A nanobody on a myoglobin-like protein, one side chain at a time

The most distinctive residue of this site is an aspartate: it sits in a loop, while the rest of the surface the binder covers is helical. An arginine from the binder's framework forms a salt bridge with it. Around that charged anchor lie greasy patches, a few polar side chains and a second aspartate. The target is a myoglobin-like protein from the deep-sea snail Gigantopelta aegis, and the binder is a nanobody, a single antibody domain that usually binds through three loops called CDRs. Every structure and every binding call below was computed by prediction; none was measured.

Target sequence: MCETIKADWNNKIAKDLQGHGTAIFVNFLIANPDEQKKFTKFATVAADGLPGNSQLQAHALVVMKKLGEIINAPDINAATKDLAASHKTMNVLVPNFKKLFVVIVDYVVAKAGADRGTWTAALDAIAVAIGSQQG

Starting nanobody: QVQLVETGGGLVQPGGSLKLSCAASGSTSSIRAMGWYRQAPGKQRELVATMLRSGRINSEDSVKGRFTISRDNAKNTVYLQMNSLKPEDTAVYYCNAVAYLKLYFFYWGQGTQVTVSS

The two are predicted to dock like this:
Amino acid sequence: MCETIKADWNNKIAKDLQGHGTAIFVNFLIANPDEQKKFTKFATVAADGLPGNSQLQAHALVVMKKLGEIINAPDINAATKDLAASHKTMNVLVPNFKKLFVVIVDYVVAKAGADRGTWTAALDAIAVAIGSQQG
Amino acid sequence: QVQLVETGGGLVQPGGSLKLSCAASGSTSSIRAMGWYRQAPGKQRELVATMLRSGRINSEDSVKGRFTISRDNAKNTVYLQMNSLKPEDTAVYYCNAVAYLKLYFFYWGQGTQVTVSS
């Protein structure tokens, strides 16, 4: 990933992965309620209970740690290989990842003053890497 | 556009009590929930208790029966009554607000130190 993306992540977002991850995931599920059923541990939690839900918070942290690994990785295809395979078996494909990625871009623009074009391009590259490995 | 100010932290002996207060200002009509998190040295910040706009309360099992969250809607203020305090309750306590204006945003106070020591 380009140095601007790495700097935004490592200097701004990584300072509170749990807090930022929880906010991102809440926005994602509110904007995309059909996606919530894919997360069995909080599939039936009402929207107003999502921010404080410990299962969502724990899952969001796992997602943010993985995203940080991909952002900082020298080989994006290697870093996304296991993610692409595991999510294919759950029928989570490129359109599903892009729904989350739109929310991530909106969030980092609003919270970190990040450049929208740069972050959109970076997350599109991740989506391409995932899609190429899902077939 | 939501500011949160905590008060009420301090040093207390085991078995003692403290009451934390958090006043919200700014775009308070956008607030959907308020509550408390805590962070002990070297640990992740963890939920203590939240109160939804509806009045529904969520709290972690480790504090149930000892900590009580309450609010004063006229003052946009949430309280945390902490009873039967233990050394493991020692942490910085952060007020949190969840607001919605096209996106959900989390707002945090600067924190108030609670120290429980014999």
């Amino acid at each position: 990933m380009c140095e601007t993306i790495k700097a935004d992540w490592n200097n701004k977002i990584a300072k509170d992965l749990q807090g930022h991850g929880t906010a991102i995931f809440v926005n994602f599920l509110i904007a995309n309620p059909d996606e919530q059923k894919k997360f069995t541990k909080f599939a039936t939690v009402a929207a107003d209970g999502l921010p404080g839900n410990s299962q969502l918070q724990a899952h969001a942290l796992v997602v943010m740690k993985k995203l940080g690994e991909i952002i900082n990785a020298p080989d994006i295809n290697a870093a996304t290989k296991d993610l692409a395979a595991s999510h294919k078996t759950m029928n989570v494909l490129v359109p599903n990842f892009k729904k989350l990625f739109v929310v991530i871009v909106d969030y980092v623009v609003a919270k970190a003053g990040a450049d929208r074009g740069t972050w959109t391009a970076a997350l599109d590259a991740i989506a391409v890497a995932i899609g190429s490995q899902q077939g | 556009q939501v500011q949160l100010v905590e008060t009420g932290g301090g040093l207390v002996q085991p078995g003692g009590s403290l009451k934390l207060s958090c006043a919200a200002s700014g775009s308070t009509s956008s607030i959907r929930a308020m509550g408390w998190y805590r962070q002990a040295p070297g640990k992740q910040r963890e939920l203590v208790a939240t109160m939804l706009r509806s009045g529904r309360i969520n709290s972690e099992d480790s504090v149930k029966g000892r900590f009580t969250i309450s609010r004063d809607n006229a003052k946009n203020t949430v309280y945390l009554q902490m009873n039967s305090l233990k050394p493991e309750d020692t942490a910085v306590y952060y007020c949190n607000a969840v607001a919605y204006l096209k996106l959900y945003f989390f707002y945090w106070g600067q924190g108030t130190q609670v120290t429980v020591s014999s």

Residues are numbered sequentially along each chain. In the starting model, the binder's Arg45 paired with the target's Asp16, and its Arg56, in CDR2, paired with the target's Asp48. CDR3 supplied most of the greasy contact: Val98, Leu103, Tyr104, Phe105 and Phe106 lay along target helices. Each mutant below changed one binder residue and was compared with the incumbent, the best design so far.

The first mutant took leucine 103 to isoleucine. In CDR3, Leu103 rested against the target's Asn27 and Asp106. What this mutation did, basically, was reduce predicted binding, by a plain margin. The new side chain had no settled position in the model. Isoleucine is as greasy as leucine and the same size, so the difference probably lies in its shape. The incumbent stayed.

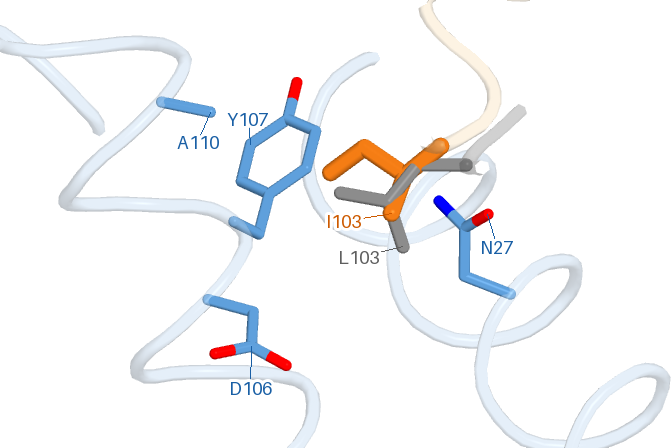
Leucine 103 to isoleucine, with the old side chain in gray, the new one in orange and the target's Asn27, Asp106, Tyr107 and Ala110 in blue. The close-ups each come from a single predicted structure, whose polar contacts are dashed; the text follows the consensus of the predictions, so the two can differ.

The next mutant changed the same residue, leucine 103 to alanine, again starting from the contacts with the target's Asn27 and Asp106. Here the mutation lowered predicted binding, and by a large margin. Alanine's placement was uncertain too. It keeps only a stub of the leucine side chain, so lost greasy surface is a likely reason. Leucine was kept.

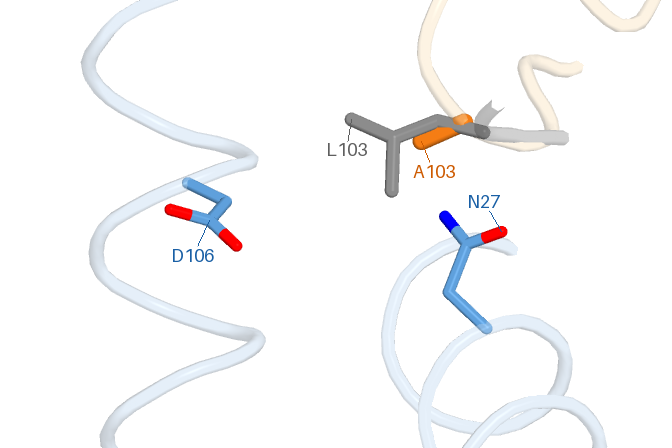
Leucine 103 to alanine, beside the target's Asn27 and Asp106.

Then came phenylalanine 106 to tryptophan, near the end of CDR3. Phe106 had nestled among the target's Thr22, Ala23 and Pro51. Tryptophan 106 was unfavorable for binding in the prediction, a plain step down. The model could not place the new ring system with confidence. Tryptophan is aromatic like phenylalanine but larger, so bulk may have been the trouble. The mutation was dropped.

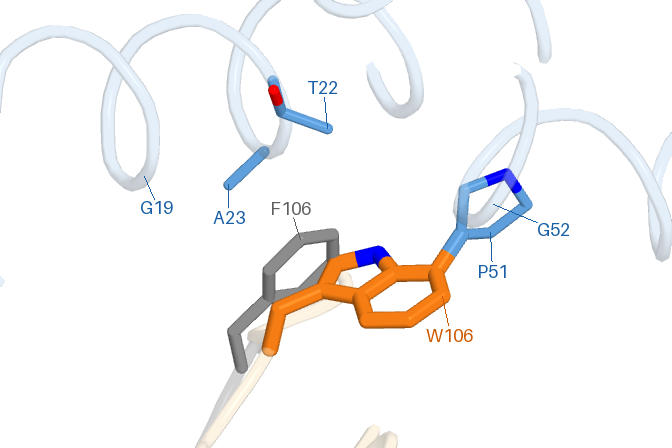
Phenylalanine 106 to tryptophan, near the target's Gly19, Thr22, Ala23, Pro51 and Gly52.

The next mutant moved to CDR2: leucine 52 to tyrosine. Leu52 lay against the target's Asp48, the same aspartate that Arg56 held. As long as tyrosine 52 was included, the binder was expected to underperform the incumbent, by a plain margin. No reliable contact could be read for the tyrosine. It is bulkier than leucine, and may have fitted poorly beside the aspartate. Leucine stayed.

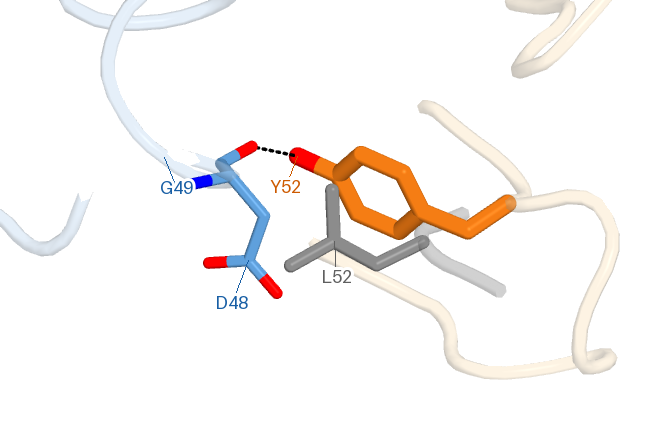
Leucine 52 to tyrosine, facing the target's Asp48 and Gly49.

Phenylalanine 105 to tyrosine followed. This CDR3 ring covered the target's Ala110 and the side chain of its Lys111. Tyrosine at position 105 in the binder weakened modelled binding to the target, severely. The new ring was not confidently positioned. Tyrosine is phenylalanine plus a hydroxyl, so the likely cost is a polar group brought into a greasy contact. The incumbent was unchanged.

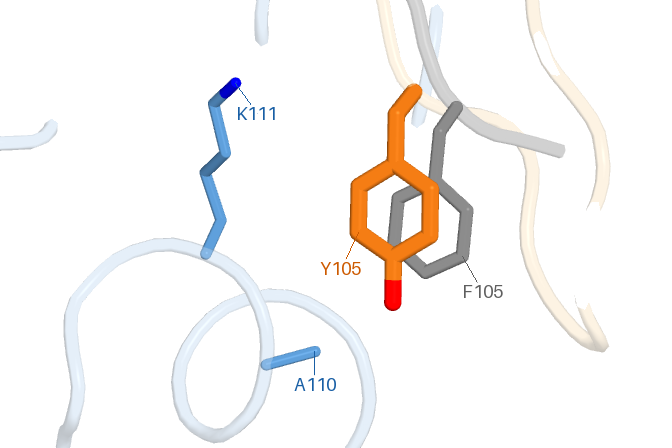
Phenylalanine 105 to tyrosine, over the target's Ala110 and Lys111.

The next mutant was leucine 101 to lysine, also in CDR3 but at a position with no steady contact to the target. What this mutation did, basically, was boost predicted binding, by a plain margin. Lysine 101 made no steady contact either, so the contacts do not explain the gain. One possibility is that a charged side chain suits a water-exposed position better than a greasy one. The mutant became the incumbent, and lysine 101 was carried forward.

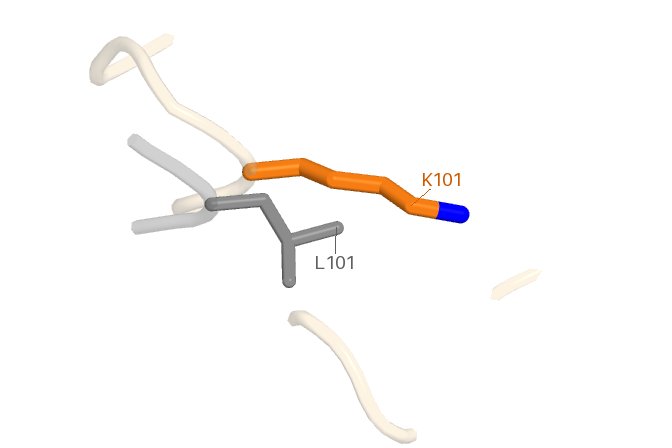
Leucine 101 to lysine, a position with no target residue close enough to draw.

With Lys101 in place, leucine 52 was changed to lysine, putting a positive charge where leucine had touched the target's Asp48. Here the mutation lowered predicted binding, by a large margin. Lysine 52 made only marginal contact with Asp48. Meanwhile Arg56 lost its salt bridge to that aspartate, and the binder's Leu47 lost its contact with the target's Gly52. Opposite charges attract, but two positive side chains near one aspartate may have hindered each other. Leucine 52 remained.

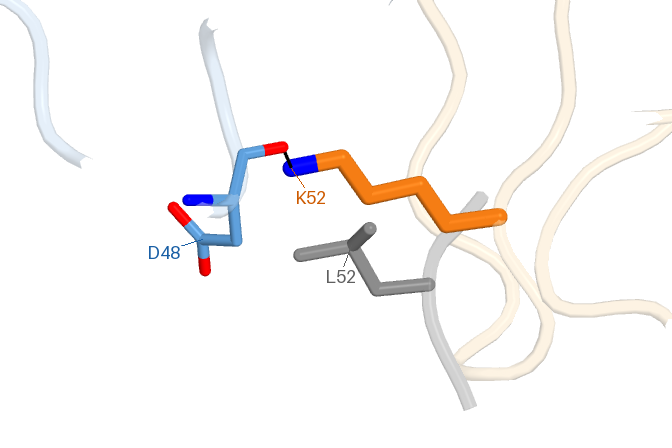
Leucine 52 to lysine, beside the target's Asp48.

Asparagine 58 to serine came next, at a CDR2 position that had no steady contact with the target. Serine 58 was unfavorable for binding in the prediction, a plain loss. It gained no steady contact, so nothing at the interface accounts for the drop. Asparagine was kept.

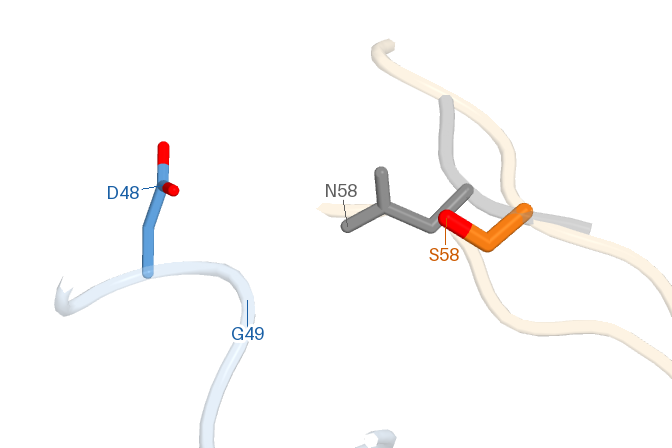
Asparagine 58 to serine, with the target's Asp48 and Gly49 nearby.

The next mutant returned to the CDR3 ring at 105: phenylalanine 105 to tryptophan. In this incumbent, Phe105 touched the target's Tyr107, Ala110 and Lys111. As long as tryptophan 105 was included, the binder was expected to fall far behind the incumbent. The larger ring system had no dependable position. It is mostly greasy, so excess size is the simpler suspicion here. Phenylalanine stayed.

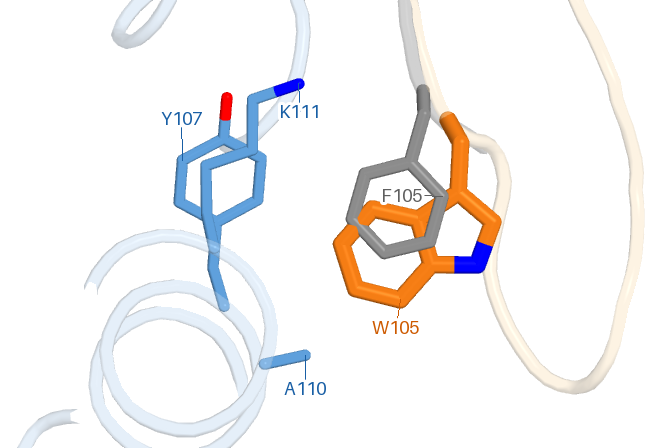
Phenylalanine 105 to tryptophan, near the target's Tyr107, Ala110 and Lys111.

Tyrosine 104 to serine was tried next. In the middle of CDR3, Tyr104 spread over the target's Val26, Asn27 and Ile30, while its backbone hydrogen-bonded to Asn27. Serine at position 104 in the binder weakened predicted binding to the target, by a large margin. Its contacts could not be assigned with confidence. Serine is small and polar, so it could offer little to the greasy Val26 and Ile30. The mutation was not kept.

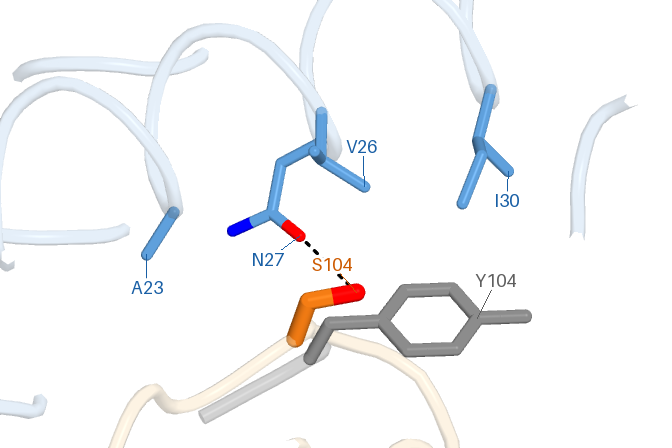
Tyrosine 104 to serine, over the target's Ala23, Val26, Asn27 and Ile30.

Next, phenylalanine 106 was changed to glutamine, replacing the ring that touched the target's Thr22, Ala23 and Pro51. What this mutation did, basically, was reduce predicted binding, heavily. The glutamine had no trustworthy placement. Its polar amide was probably a poor partner for a largely greasy patch. Phenylalanine 106 stayed for the time being.

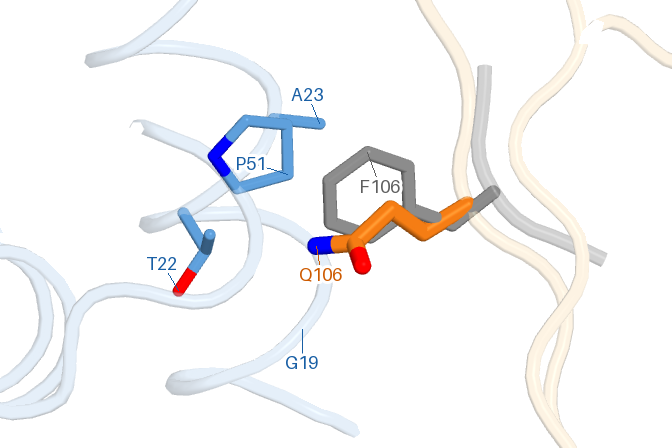
Phenylalanine 106 to glutamine, near the target's Gly19, Thr22, Ala23 and Pro51.

The next mutant was tyrosine 104 to leucine, at the residue whose ring covered the target's Val26, Asn27 and Ile30. Here the mutation raised predicted binding, by a plain margin. Leucine 104 kept the backbone hydrogen bond to Asn27 but rested on Ala23 instead, and Phe106 gave up its own contact with Ala23. The contact list got shorter, so it does not explain the gain; perhaps a compact, wholly greasy side chain simply suits this patch better. Leucine 104 joined lysine 101 in the new incumbent.

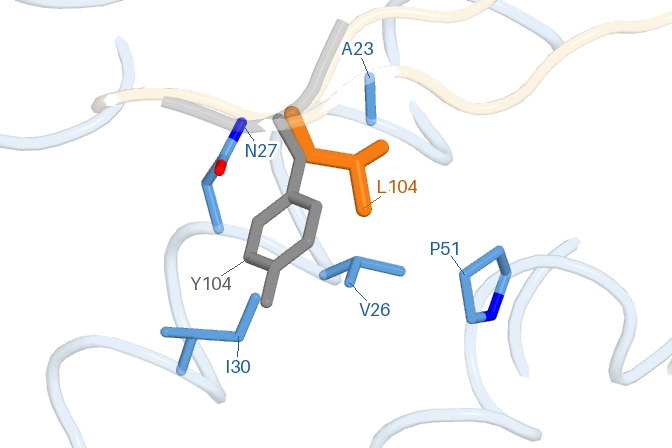
Tyrosine 104 to leucine, beside the target's Ala23, Val26, Asn27, Ile30 and Pro51.

On that background, phenylalanine 106 was changed to methionine. The ring now touched the target's Gly19, Thr22 and Pro51. Methionine 106 was favorable for binding in the prediction, a plain improvement. It kept only the contact with Thr22, so again the contacts alone do not account for the result. Methionine is greasy, slimmer than an aromatic ring and flexible, which may have eased the fit. The mutant became the incumbent, now carrying lysine 101, leucine 104 and methionine 106.

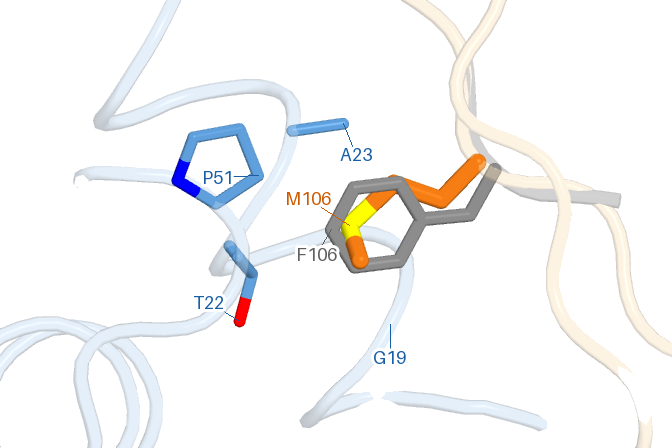
Phenylalanine 106 to methionine, near the target's Gly19, Thr22, Ala23 and Pro51.

Leucine 52 to tyrosine was then tested again, on this new background, with Leu52 still against the target's Asp48. As long as tyrosine 52 was included, the binder was expected to track the incumbent closely. This time the tyrosine was placed clearly, and it touched Asp48 just as leucine had. Like for like in contact fits a level result, though which earlier change made the tyrosine tolerable is unknown. With nothing gained, leucine was retained.

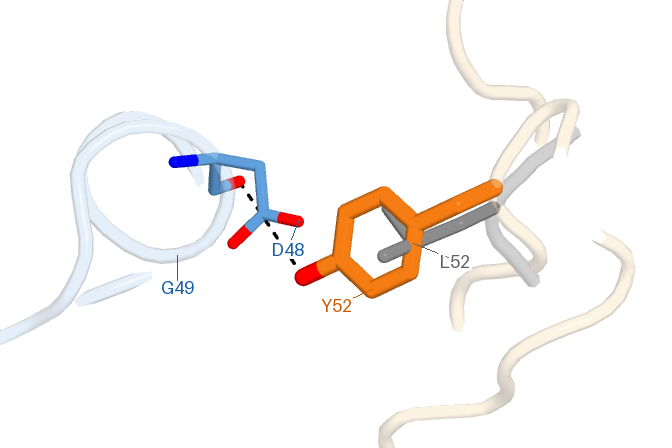
Leucine 52 to tyrosine on the newer background, facing the target's Asp48 and Gly49.

Leucine 104 to threonine followed, replacing the side chain that touched the target's Ala23 while its backbone bonded to Asn27. Threonine at position 104 in the binder weakened modelled binding to the target, by a large margin. Yet threonine kept the backbone hydrogen bond, added another to Asn27 and touched Val26. The extra bond evidently did not compensate in the prediction, perhaps because threonine is smaller and more polar than leucine. Leucine 104 stayed.

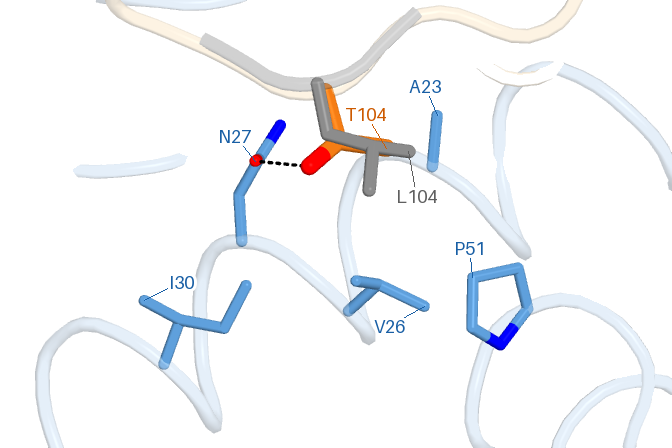
Leucine 104 to threonine, beside the target's Ala23, Val26, Asn27, Ile30 and Pro51.

Phenylalanine 105 to tyrosine was also tried again, now with Phe105 touching the target's Tyr107 and Lys111. What this mutation did, basically, was reduce predicted binding, once more by a large margin. Tyrosine 105 touched the same two residues, so the contacts do not show the fault. The added hydroxyl, the only chemical difference, remains the likely cause. The incumbent held.

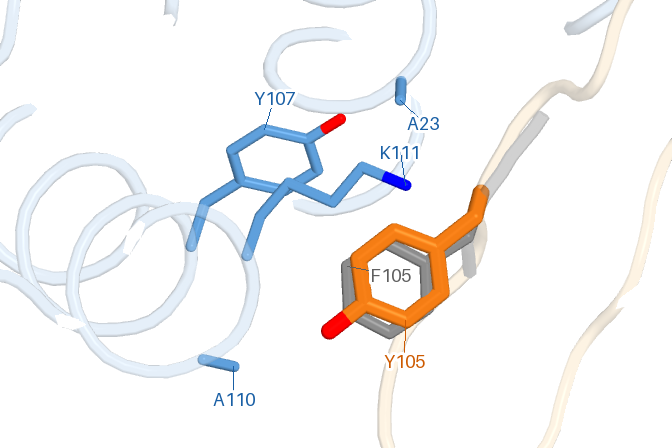
Phenylalanine 105 to tyrosine on the newer background, near the target's Ala23, Tyr107, Ala110 and Lys111.

The overall best was therefore the mutant with lysine 101, leucine 104 and methionine 106, predicted to bind far better than the starting nanobody.

Final nanobody: QVQLVETGGGLVQPGGSLKLSCAASGSTSSIRAMGWYRQAPGKQRELVATMLRSGRINSEDSVKGRFTISRDNAKNTVYLQMNSLKPEDTAVYYCNAVAYKKLLFMYWGQGTQVTVSS

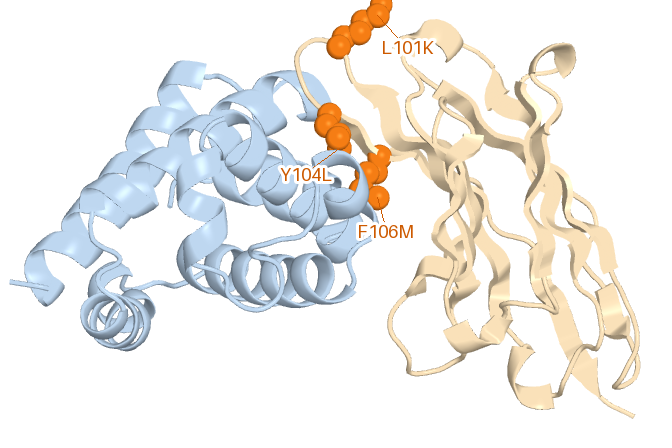
The whole final complex, with the target in pale blue, the binder in pale orange and the side chains that differ from the start, at 101, 104 and 106, as orange spheres.

What does this target want from a binder? The predictions favor greasy CDR3 side chains of the right size. At 103, leucine did better than isoleucine or alanine. At 104, leucine did better than tyrosine, and the small polar serine and threonine did badly, even with an extra hydrogen bond to the target's Asn27. At 105, phenylalanine was best: both a hydroxyl and a larger ring system were costly. At 106, methionine beat phenylalanine, while tryptophan and glutamine fell short of phenylalanine on earlier backgrounds.

Around these, the final model kept Arg45 on the target's Asp16 and Arg56 on its Asp48, charge pairs that were never mutated and so look sensible to keep rather than proven essential. At 52, leucine is a safe choice, tyrosine is acceptable on the final background, and a lysine crowding Arg56 is best avoided. Positions without steady contact can still matter: lysine was favored at 101 and asparagine at 58, for reasons the contacts do not reveal.